The starting design was an 84-residue minibinder set against a bacterial Knr4/Smi1-like domain-containing protein.

Target sequence: MWKSYIQSVTKGYHFKEPAHLADIQRIQKELRVDLPQDLRTLFNETNGVFDEFNCPLIWSVDQIVKDNLFFRNSEDYKDIYMPFDHLLFFSDSGAGDLFGYPILNGQIQRDDIFVWDHESDSRTWVASSLQDFIEGWANDRISI

Starting binder: LDERFEGIRRYAAIIYDGKIVVSTDRKAIRAKRKEVLAADPDAEEELTAFAYRDALKALRAYKAAGYRVTVIGEPYPGFDESDI

The predicted pose of the binder on its target:
């Protein structure tokens, strides 16, 4: 279970009520991608994961929809960055970088998590899974 | 250009004893919290964060309310501590 696992890795994180099925379905509808299994099971337990500063480690469903659409559709970005429709963002560094799953042909087929570096526009691997990502964040292997 | 990051750059903060200490580095604020609790295990302290675009307004409000405001570490570009 995600909640008990995250609590075993760090004591400072807190949770919300489970996401509603309709909210989870908005990701699929609005972003045209099936939610990866790890995120789906997490959202069935909690609508986001928040640290001791009340900053999201894992965004809520609503933030996922809003911020992915924002980055995909922003006119300000089209001449600066490569398109964002090949990533499903679900987390941020708090310093400007975004973490997400690579999307290929409308599907997320790998558990790997990549970081978008907002200064260089690079898209590079940071974790092998959501569990590895949460551990890496908790032990400062993945940091701003 | 800077507005592109309006909701995803944050300052971490600890509030205690009429003070607010802020940093772009969450680890520095965690270390500060350890110091506060080591000096007074019963200290009333609170951790929080501010979005980049809201930080100056929030810190001015704390200062106006009588808090001592301290910035530790390097701030994000465009932030000047003297403007607090």
């Amino acid at each position: 279970m995600w909640k008990s696992y995250i609590q075993s890795v760090t004591k400072g994180y807190h949770f919300k009520e489970p996401a509603h099925l309709a909210d989870i379905q908005r990701i699929q509808k609005e972003l045209r991608v099936d939610l990866p299994q790890d995120l789906r099971t997490l959202f069935n337990e909690t609508n986001g994961v928040f640290d001791e500063f009340n900053c999201p480690l894992i965004w809520s469903v609503d933030q996922i929809v809003k911020d992915n659409l924002f980055f995909r559709n922003s006119e300000d970005y089209k001449d600066i960055y490569m398109p964002f429709d090949h990533l499903l963002f679900f987390s941020d560094s708090g310093a400007g970088d975004l973490f997400g799953y690579p999307i290929l042909n409308g599907q997320i087929q790998r558990d790997d998590i990549f970081v978008w570096d907002h200064e260089s526009d690079s898209r590079t691997w940071v974790a092998s899974s959501l569990q590895d990502f949460i551990e890496g964040w908790a032990n400062d292997r993945i940091s701003i | 250009l800077d507005e592109r990051f309006e909701g995803i750059r944050r300052y971490a903060a600890i509030i205690y004893d009429g003070k607010i200490v802020v940093s772009t580095d969450r680890k520095a604020i965690r270390a500060k919290r350890k110091e506060v609790l080591a000096a007074d295990p019963d200290a009333e302290e609170e951790l929080t964060a501010f979005a980049y675009r809201d930080a100056l307004k929030a810190l001015r409000a704390y200062k106006a309310a009588g808090y001592r405001v301290t910035v530790i570490g390097e701030p994000y570009p465009g932030f000047d501590e003297s403007d607090i």

Every structure here, and every gain, loss or tie, was computed rather than measured.

The binder's Ile8, Arg9, Arg10 and Tyr76 gathered around the target's Gly94-Ala95-Gly96 loop and hydrogen bonded to its backbone. From the binder's first helix, Arg4 reached target Tyr77 and Tyr81, while Phe5 lay against target Trp116 and His118. Binder Ala12, Arg26, Ile29, Arg30 and Leu47 surrounded the target's Phe53, with the arginines also pairing with nearby acidic side chains.

## Round 1: F5L+R10N

Binder Phe5 rested on target Trp116 and His118. Binder Arg10, in the first strand, touched target Cys55, formed a salt bridge with Asp92 and bonded backbone to backbone with Gly94. In summary, F5L+R10N sent predicted binding downward, and the starting design stayed.

Leu5 kept the old partners and added target Phe71, but Asn10 retained only the backbone bond, and binder Ile8 lost target Asp92. Losing arginine's reach or the ring at position 5 could have been the cost; the pair did not separate them.

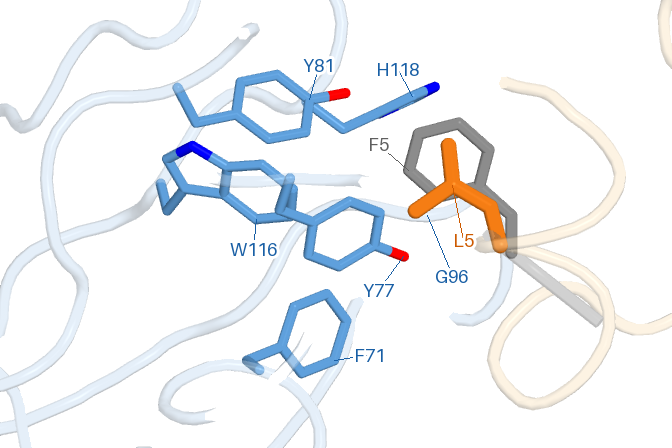
F5L is shown with the old side chain in gray, the new one in orange and target residues, including Phe71, Trp116 and His118, in blue. Dashes in these pictures mark polar contacts in a single prediction; some don't hold up in repeat predictions, and the text doesn't count them.

## Round 2: R10T+R26Y

Binder Arg10, the partner of target Cys55, Asp92 and Gly94, became threonine. Arg26 in the binder's second helix, which paired with target Asp51 and leaned on Phe53, became tyrosine. The likely effect of R10T+R26Y, as modelled, was much weaker binding.

The binder could not be placed reliably, leaving no new contacts to read. Removing both positive charges opposite acidic target residues may have been too much at once.

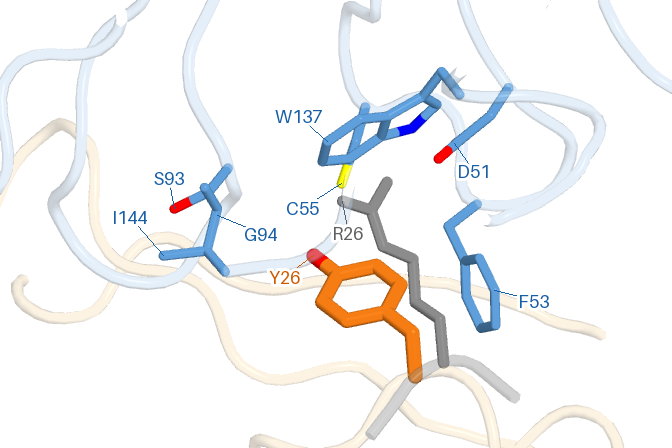
R26Y is shown with target Asp51, Phe53, Cys55 and Trp137.

## Round 3: I8T+I29Y

Binder Ile8 nestled against target Asp92, Gly96 and Leu98, its backbone bonded to Ala95 and Gly96. Binder Ile29 touched target Phe53. In this binder, I8T+I29Y sharply reduced predicted binding.

No dependable bound arrangement emerged. Threonine is smaller and more polar than isoleucine and tyrosine is much bulkier, so either swap might have spoiled a close hydrophobic fit.

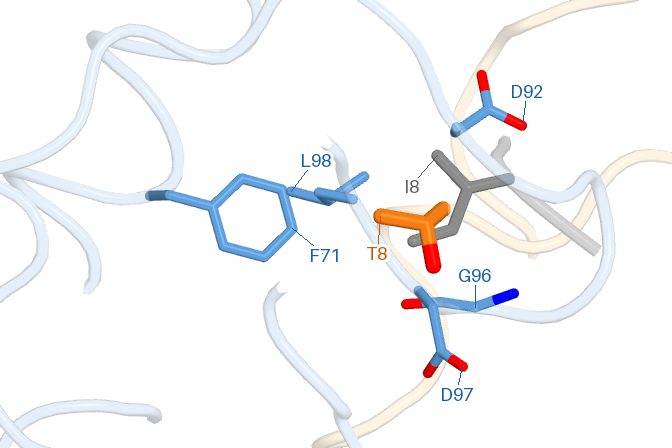
I8T is shown with target Phe71, Asp92, Gly96 and Leu98.

## Round 4: I8V+A49L

This round trimmed a carbon from binder Ile8, beside target Asp92, Gly96 and Leu98. It also enlarged Ala49 in the binder's third strand, which only grazed target Phe53 and Cys55. Relative to the best design so far, computed binding deteriorated badly.

The binder's placement was again uncertain. Valine may have underfilled its site, or leucine may have crowded the surface facing target Phe53.

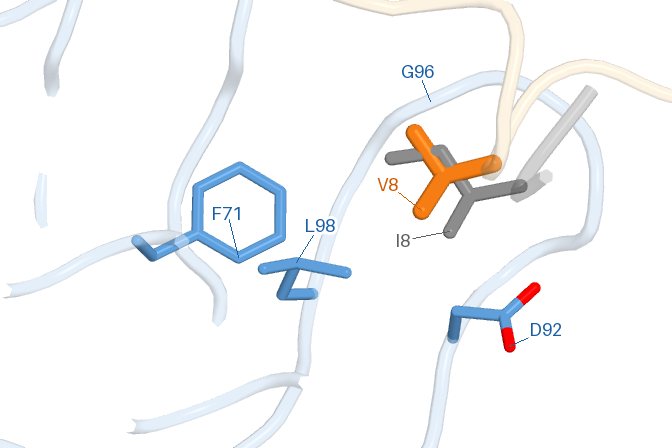
I8V appears beside target Phe71, Asp92, Gly96 and Leu98.

## Round 5: R4V+R26V

Binder Arg4 lay against target Tyr77 and hydrogen bonded with it and Tyr81, while binder Arg26 engaged target Asp51 and Phe53. With R4V+R26V, the binder was predicted to grip the target about the same, and the swaps were not kept.

Val4 settled against target Phe70 and Phe71, and Val26 still touched target Phe53. The salt bridge to target Asp51 therefore looked dispensable, although the new hydrophobic contacts could have masked a loss.

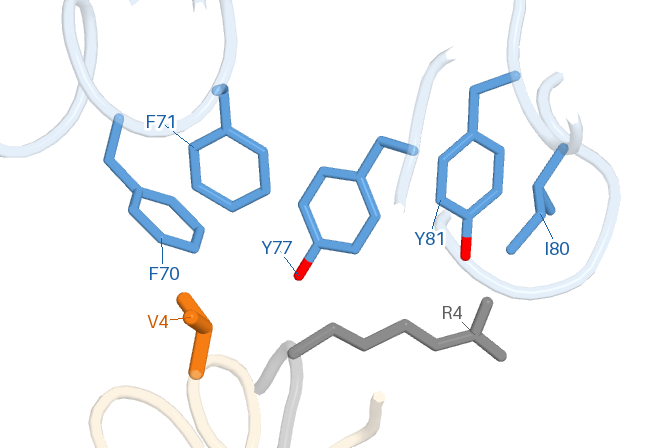
R4V is shown with target Phe70, Phe71, Tyr77 and Tyr81.

## Round 6: L1Y+Y76I

Binder Leu1 had no lasting target contact. Tyr76, in a binder loop, covered target Ala95 and hydrogen bonded to the backbone of Gly94. Together, L1Y+Y76I disfavored predicted binding.

Neither new residue held steadily to the target, though binder Ile8 picked up target Phe71. Since position 1 was disengaged either way, the likelier cause was that isoleucine could not reach the target loop as the ring had.

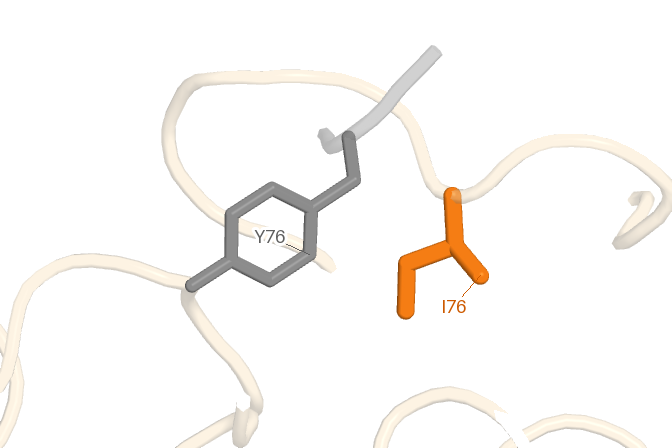
Y76I is shown with the old binder overlaid on the new pose and no target residue near enough to draw.

## Round 7: T48W

Thr48, in the binder's third strand, made only glancing contact with target Phe53. For T48W, the direction of predicted binding was downward.

Tryptophan made the same marginal contact, so the interface contacts did not explain the drop. The large ring may have been awkward for the binder's own fold.

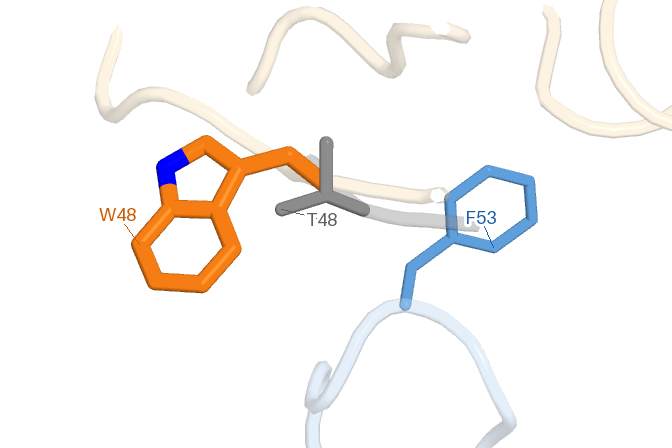
T48W is shown near target Phe53.

## Round 8: R26Y+L47M

Binder Arg26 met target Asp51 and Phe53, and binder Leu47 sat against target Glu52 and Phe53. The expected effect of R26Y+L47M was weaker binding.

The binder adopted a different pose. Tyr26 lay against target Ile80, Tyr81 and Met82 and hydrogen bonded to Asp121, while Met47 met target Met82, Pro83 and His86. Both had left target Phe53, suggesting that the pair fitted that patch poorly and the new contacts were no adequate substitute.

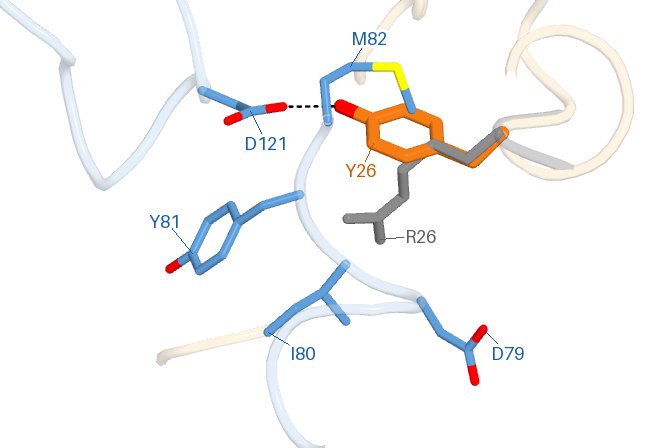
R26Y is shown with target Ile80, Tyr81, Met82 and Asp121, the old binder overlaid on the new pose.

## Round 9: R4K

This swap kept the positive charge of binder Arg4, the partner of target Tyr77 and Tyr81. In this binder, R4K did not appreciably alter predicted binding.

Lys4 touched target Phe70 instead, and binder Ile8 lost target Leu98. Arginine's hydrogen bonds here apparently contributed little that another contact could not replace.

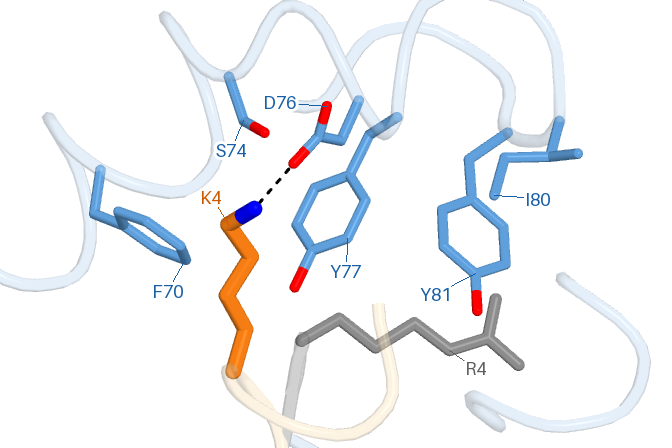
R4K appears with target Phe70, Tyr77 and Tyr81.

## Round 10: T48S+Y76F

Binder Thr48 skimmed target Phe53, and binder Tyr76 contacted target Gly94 and Ala95. Relative to the best design so far, still the starting one, computed binding persisted essentially unchanged, and neither swap was kept.

Ser48 stayed peripheral. Phe76, lacking the hydroxyl, lost the bond to target Gly94 but still covered Ala95. Set beside the isoleucine in round 6, this suggested that the ring mattered more than the hydrogen bond.

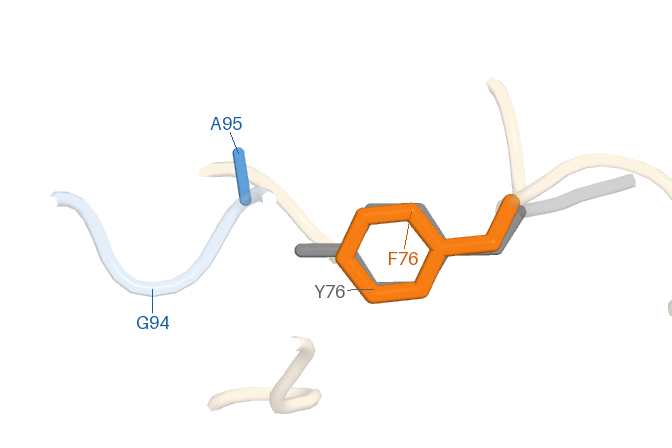
Y76F is shown beside target Gly94 and Ala95.

## Round 11: F5Y

This swap added a hydroxyl to binder Phe5, which rested on target Trp116 and His118. With F5Y, the binder was predicted to grip the target better, and it became the best design so far.

Tyr5 lay against target His118 and Glu119, leaving Trp116. A ring with a polar tip plausibly suited those more polar neighbors, though it showed no new hydrogen bond to account for the gain.

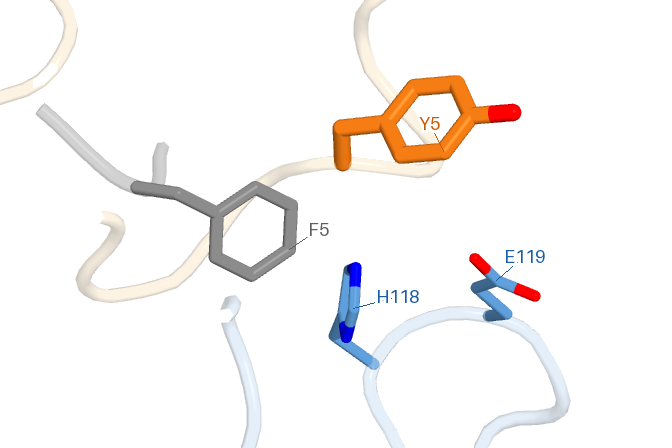
F5Y is shown with target His118 and Glu119, the old binder overlaid on the new pose.

## Round 12: E3F+R4E

In the F5Y design, binder Glu3 made a backbone hydrogen bond to target Tyr81, while binder Arg4 only brushed target Tyr81, His118 and Glu119. E3F+R4E within the first helix had a neutral influence on predicted binding and was not carried forward.

Phe3 found no steady partner, and binder Tyr5 gained target Phe71. Glu4 touched target Phe70 and formed a salt bridge with Lys66, but also sat near the target's negative Asp67. Attraction and repulsion may have roughly cancelled.

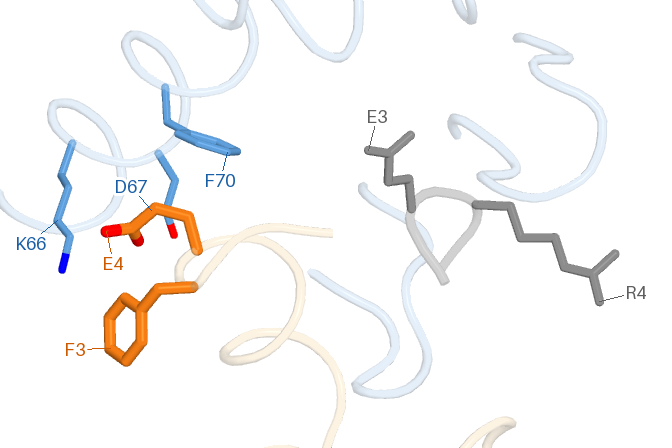
E3F+R4E is shown with target Lys66, Asp67 and Phe70, the old binder overlaid on the new pose.

## Round 13: R30K

Arg30, in the binder's second helix, formed a salt bridge with target Glu52 and leaned on Phe53. In short, R30K moved predicted binding in neither direction, and arginine stayed.

Lys30 kept the contact with target Phe53 without the salt bridge, and binder Arg26 lost a hydrogen bond to the backbone of target Ser93. A long, positive, helix-friendly side chain seemed to be enough.

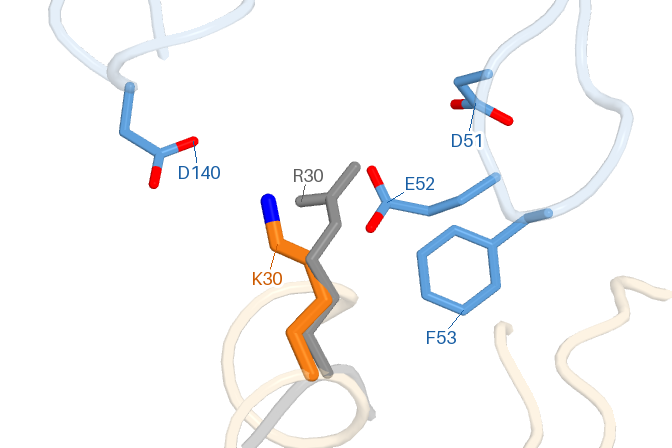
R30K is shown with target Glu52, Phe53 and Asp140.

## Round 14: R30P

The same binder Arg30, against target Glu52 and Phe53, became proline. The likely effect of R30P was far weaker binding, according to the prediction.

No trustworthy pose was obtained. Proline lacks the backbone NH that a helix uses for hydrogen bonding, and has little reach. Since lysine had managed without the salt bridge, a distorted helix or lost packing was the more plausible cause.

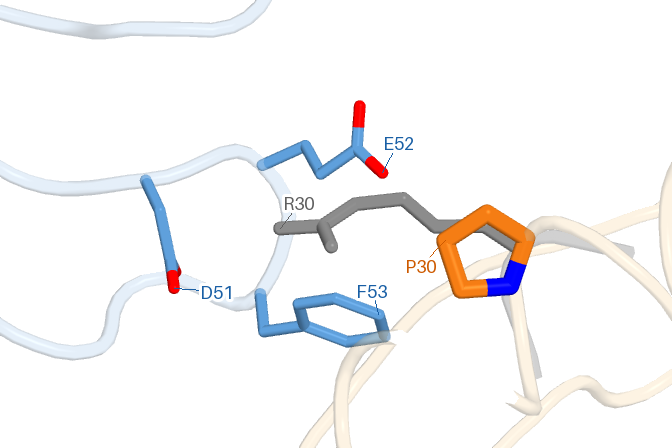
R30P appears with target Asp51, Glu52 and Phe53.

## Round 15: D2N+R4Y

Binder Asp2 had no stable target contact, and binder Arg4 lay at the fringe of target Tyr81, His118 and Glu119. In this binder, D2N+R4Y boosted predicted binding, and both swaps joined F5Y in the best design so far.

Asn2 remained free, while Tyr4 lay against Asp67, Phe70 and Phe71 on a target helix and hydrogen bonded to Asp67. The pose shifted: binder Tyr5 gained target Gly96 and a hydrogen bond to Tyr81, and binder Arg26 traded its salt bridge with target Asp51 for contact with Trp137. Binder Ile8 lost target Leu98 and its backbone bond to Ala95.

Tyrosine probably suited this site by offering a ring to the phenylalanines and a hydroxyl to the aspartate, a combination that valine, lysine and glutamate lacked. Still, a contribution from D2N could not be excluded.

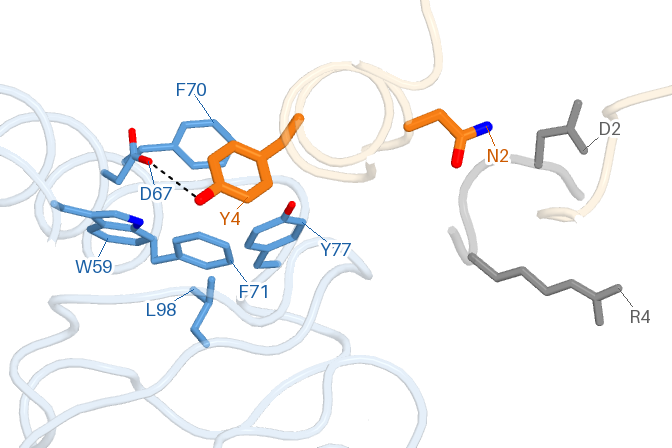
D2N+R4Y is shown with target Asp67, Phe70 and Phe71, the old binder overlaid on the new pose.

## Round 16: L1F+A12V

Binder Leu1 now rested on target Tyr77, and Ala12 in the binder's first strand touched target Phe53. Relative to the best design so far, computed binding improved, and both swaps were carried forward.

Phe1 only grazed target Asp76 and Tyr81, while Val12 stayed against target Phe53. Valine favors strands and may have filled that space more snugly, though it was never tried alone. The gain came despite binder Arg10 losing its salt bridge with target Asp92.

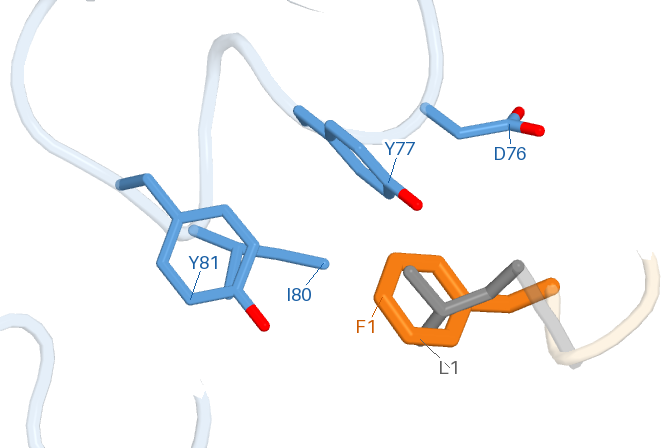
L1F is shown with target Asp76, Tyr77, Ile80 and Tyr81.

## Round 17: L47N+Y76T

Binder Leu47 lay against target Glu52 and Phe53, and binder Tyr76 still engaged target Gly94 and Ala95. L47N+Y76T within the binding region strongly disfavored predicted binding.

Asn47 kept the same neighbors, but Thr76 lost steady contact. Binder Tyr4 left target Asp67 and Phe70 and made a backbone bond to Tyr77, while binder Tyr5 and Ile8 picked up target Phe71 and Leu98, respectively. A polar amide is a poor partner for the target's Phe53, which may have compounded the loss of the ring at position 76.

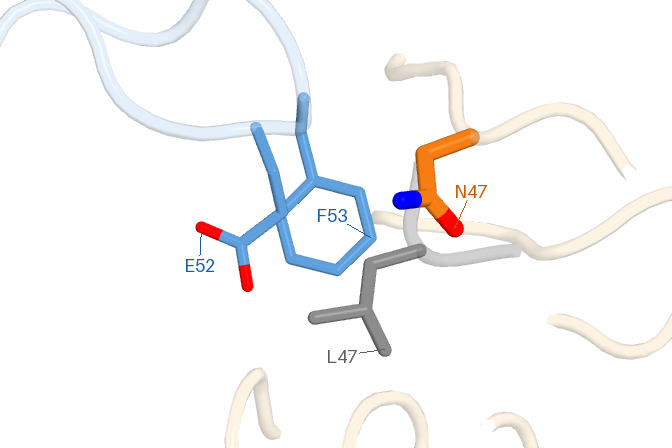
L47N is shown beside target Glu52 and Phe53.

## Round 18: Y5F

Binder Tyr5, now against target Gly96 and His118, went back to phenylalanine. With Y5F, the binder was predicted to grip about as well as before, so tyrosine stayed.

Phe5 kept those contacts and added target Trp116, and binder Arg10 regained its salt bridge with target Asp92. The hydroxyl's advantage in round 11 apparently depended on the surrounding residues and pose.

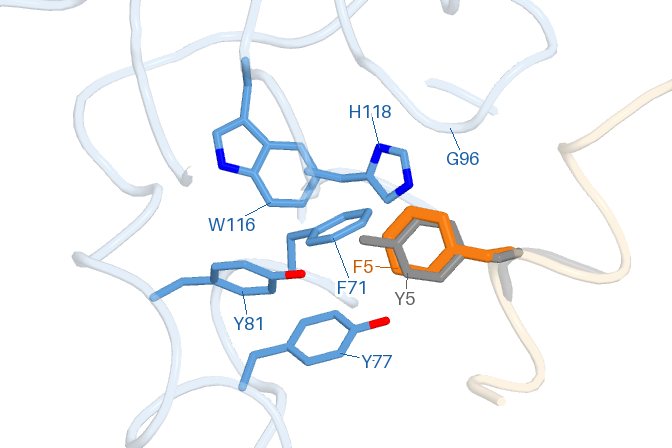
Y5F is shown with target Gly96, Trp116 and His118.

## The overall best and what the target wants

The best design came from round 16. It carried L1F+D2N+R4Y+F5Y+A12V, had a confidently modelled interface and was predicted to bind far better than the start.

Final binder: FNEYYEGIRRYVAIIYDGKIVVSTDRKAIRAKRKEVLAADPDAEEELTAFAYRDALKALRAYKAAGYRVTVIGEPYPGFDESDI

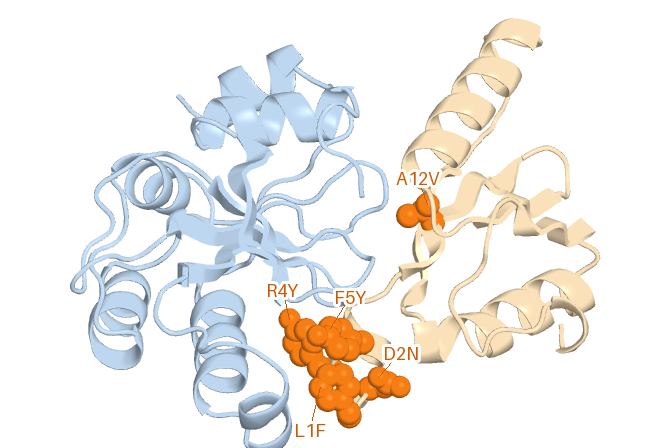
The whole final complex is shown with the target in pale blue, the binder in pale orange and side chains that differ from the start as orange spheres.

At the target's Gly94 to Gly96 loop, the predictions favored keeping binder Ile8 and Arg10, along with an aromatic ring at position 76, hydroxyl optional. That evidence came entirely from paired swaps. Binder Arg9 held target Ala95 and His118 but was never varied.

Around target Phe53, they favored aliphatic side chains, namely binder Val12, Ile29 and Leu47, plus a long positive residue at position 30. In the final model, binder Arg30 paired with target Glu52 and Asp140 and hydrogen bonded to Tyr13 and the backbone of Trp137 and Ala138. On the binder's first helix, they favored tyrosine at position 4, facing target Asp67, Phe70 and Phe71, and tyrosine or phenylalanine at position 5, against target His118.

The clearest things to avoid in the binder were proline at 30 and tryptophan at 48. Smaller residues at 8, 10 or 76, tyrosine at 26 or 29, asparagine at 47 and leucine at 49 were also suspect, having appeared in losing pairs. Individual salt bridges often came and went without an evident penalty, so the predictions mainly favored close, well-sized packing around the target's Phe53 and its Gly94 to Gly96 loop.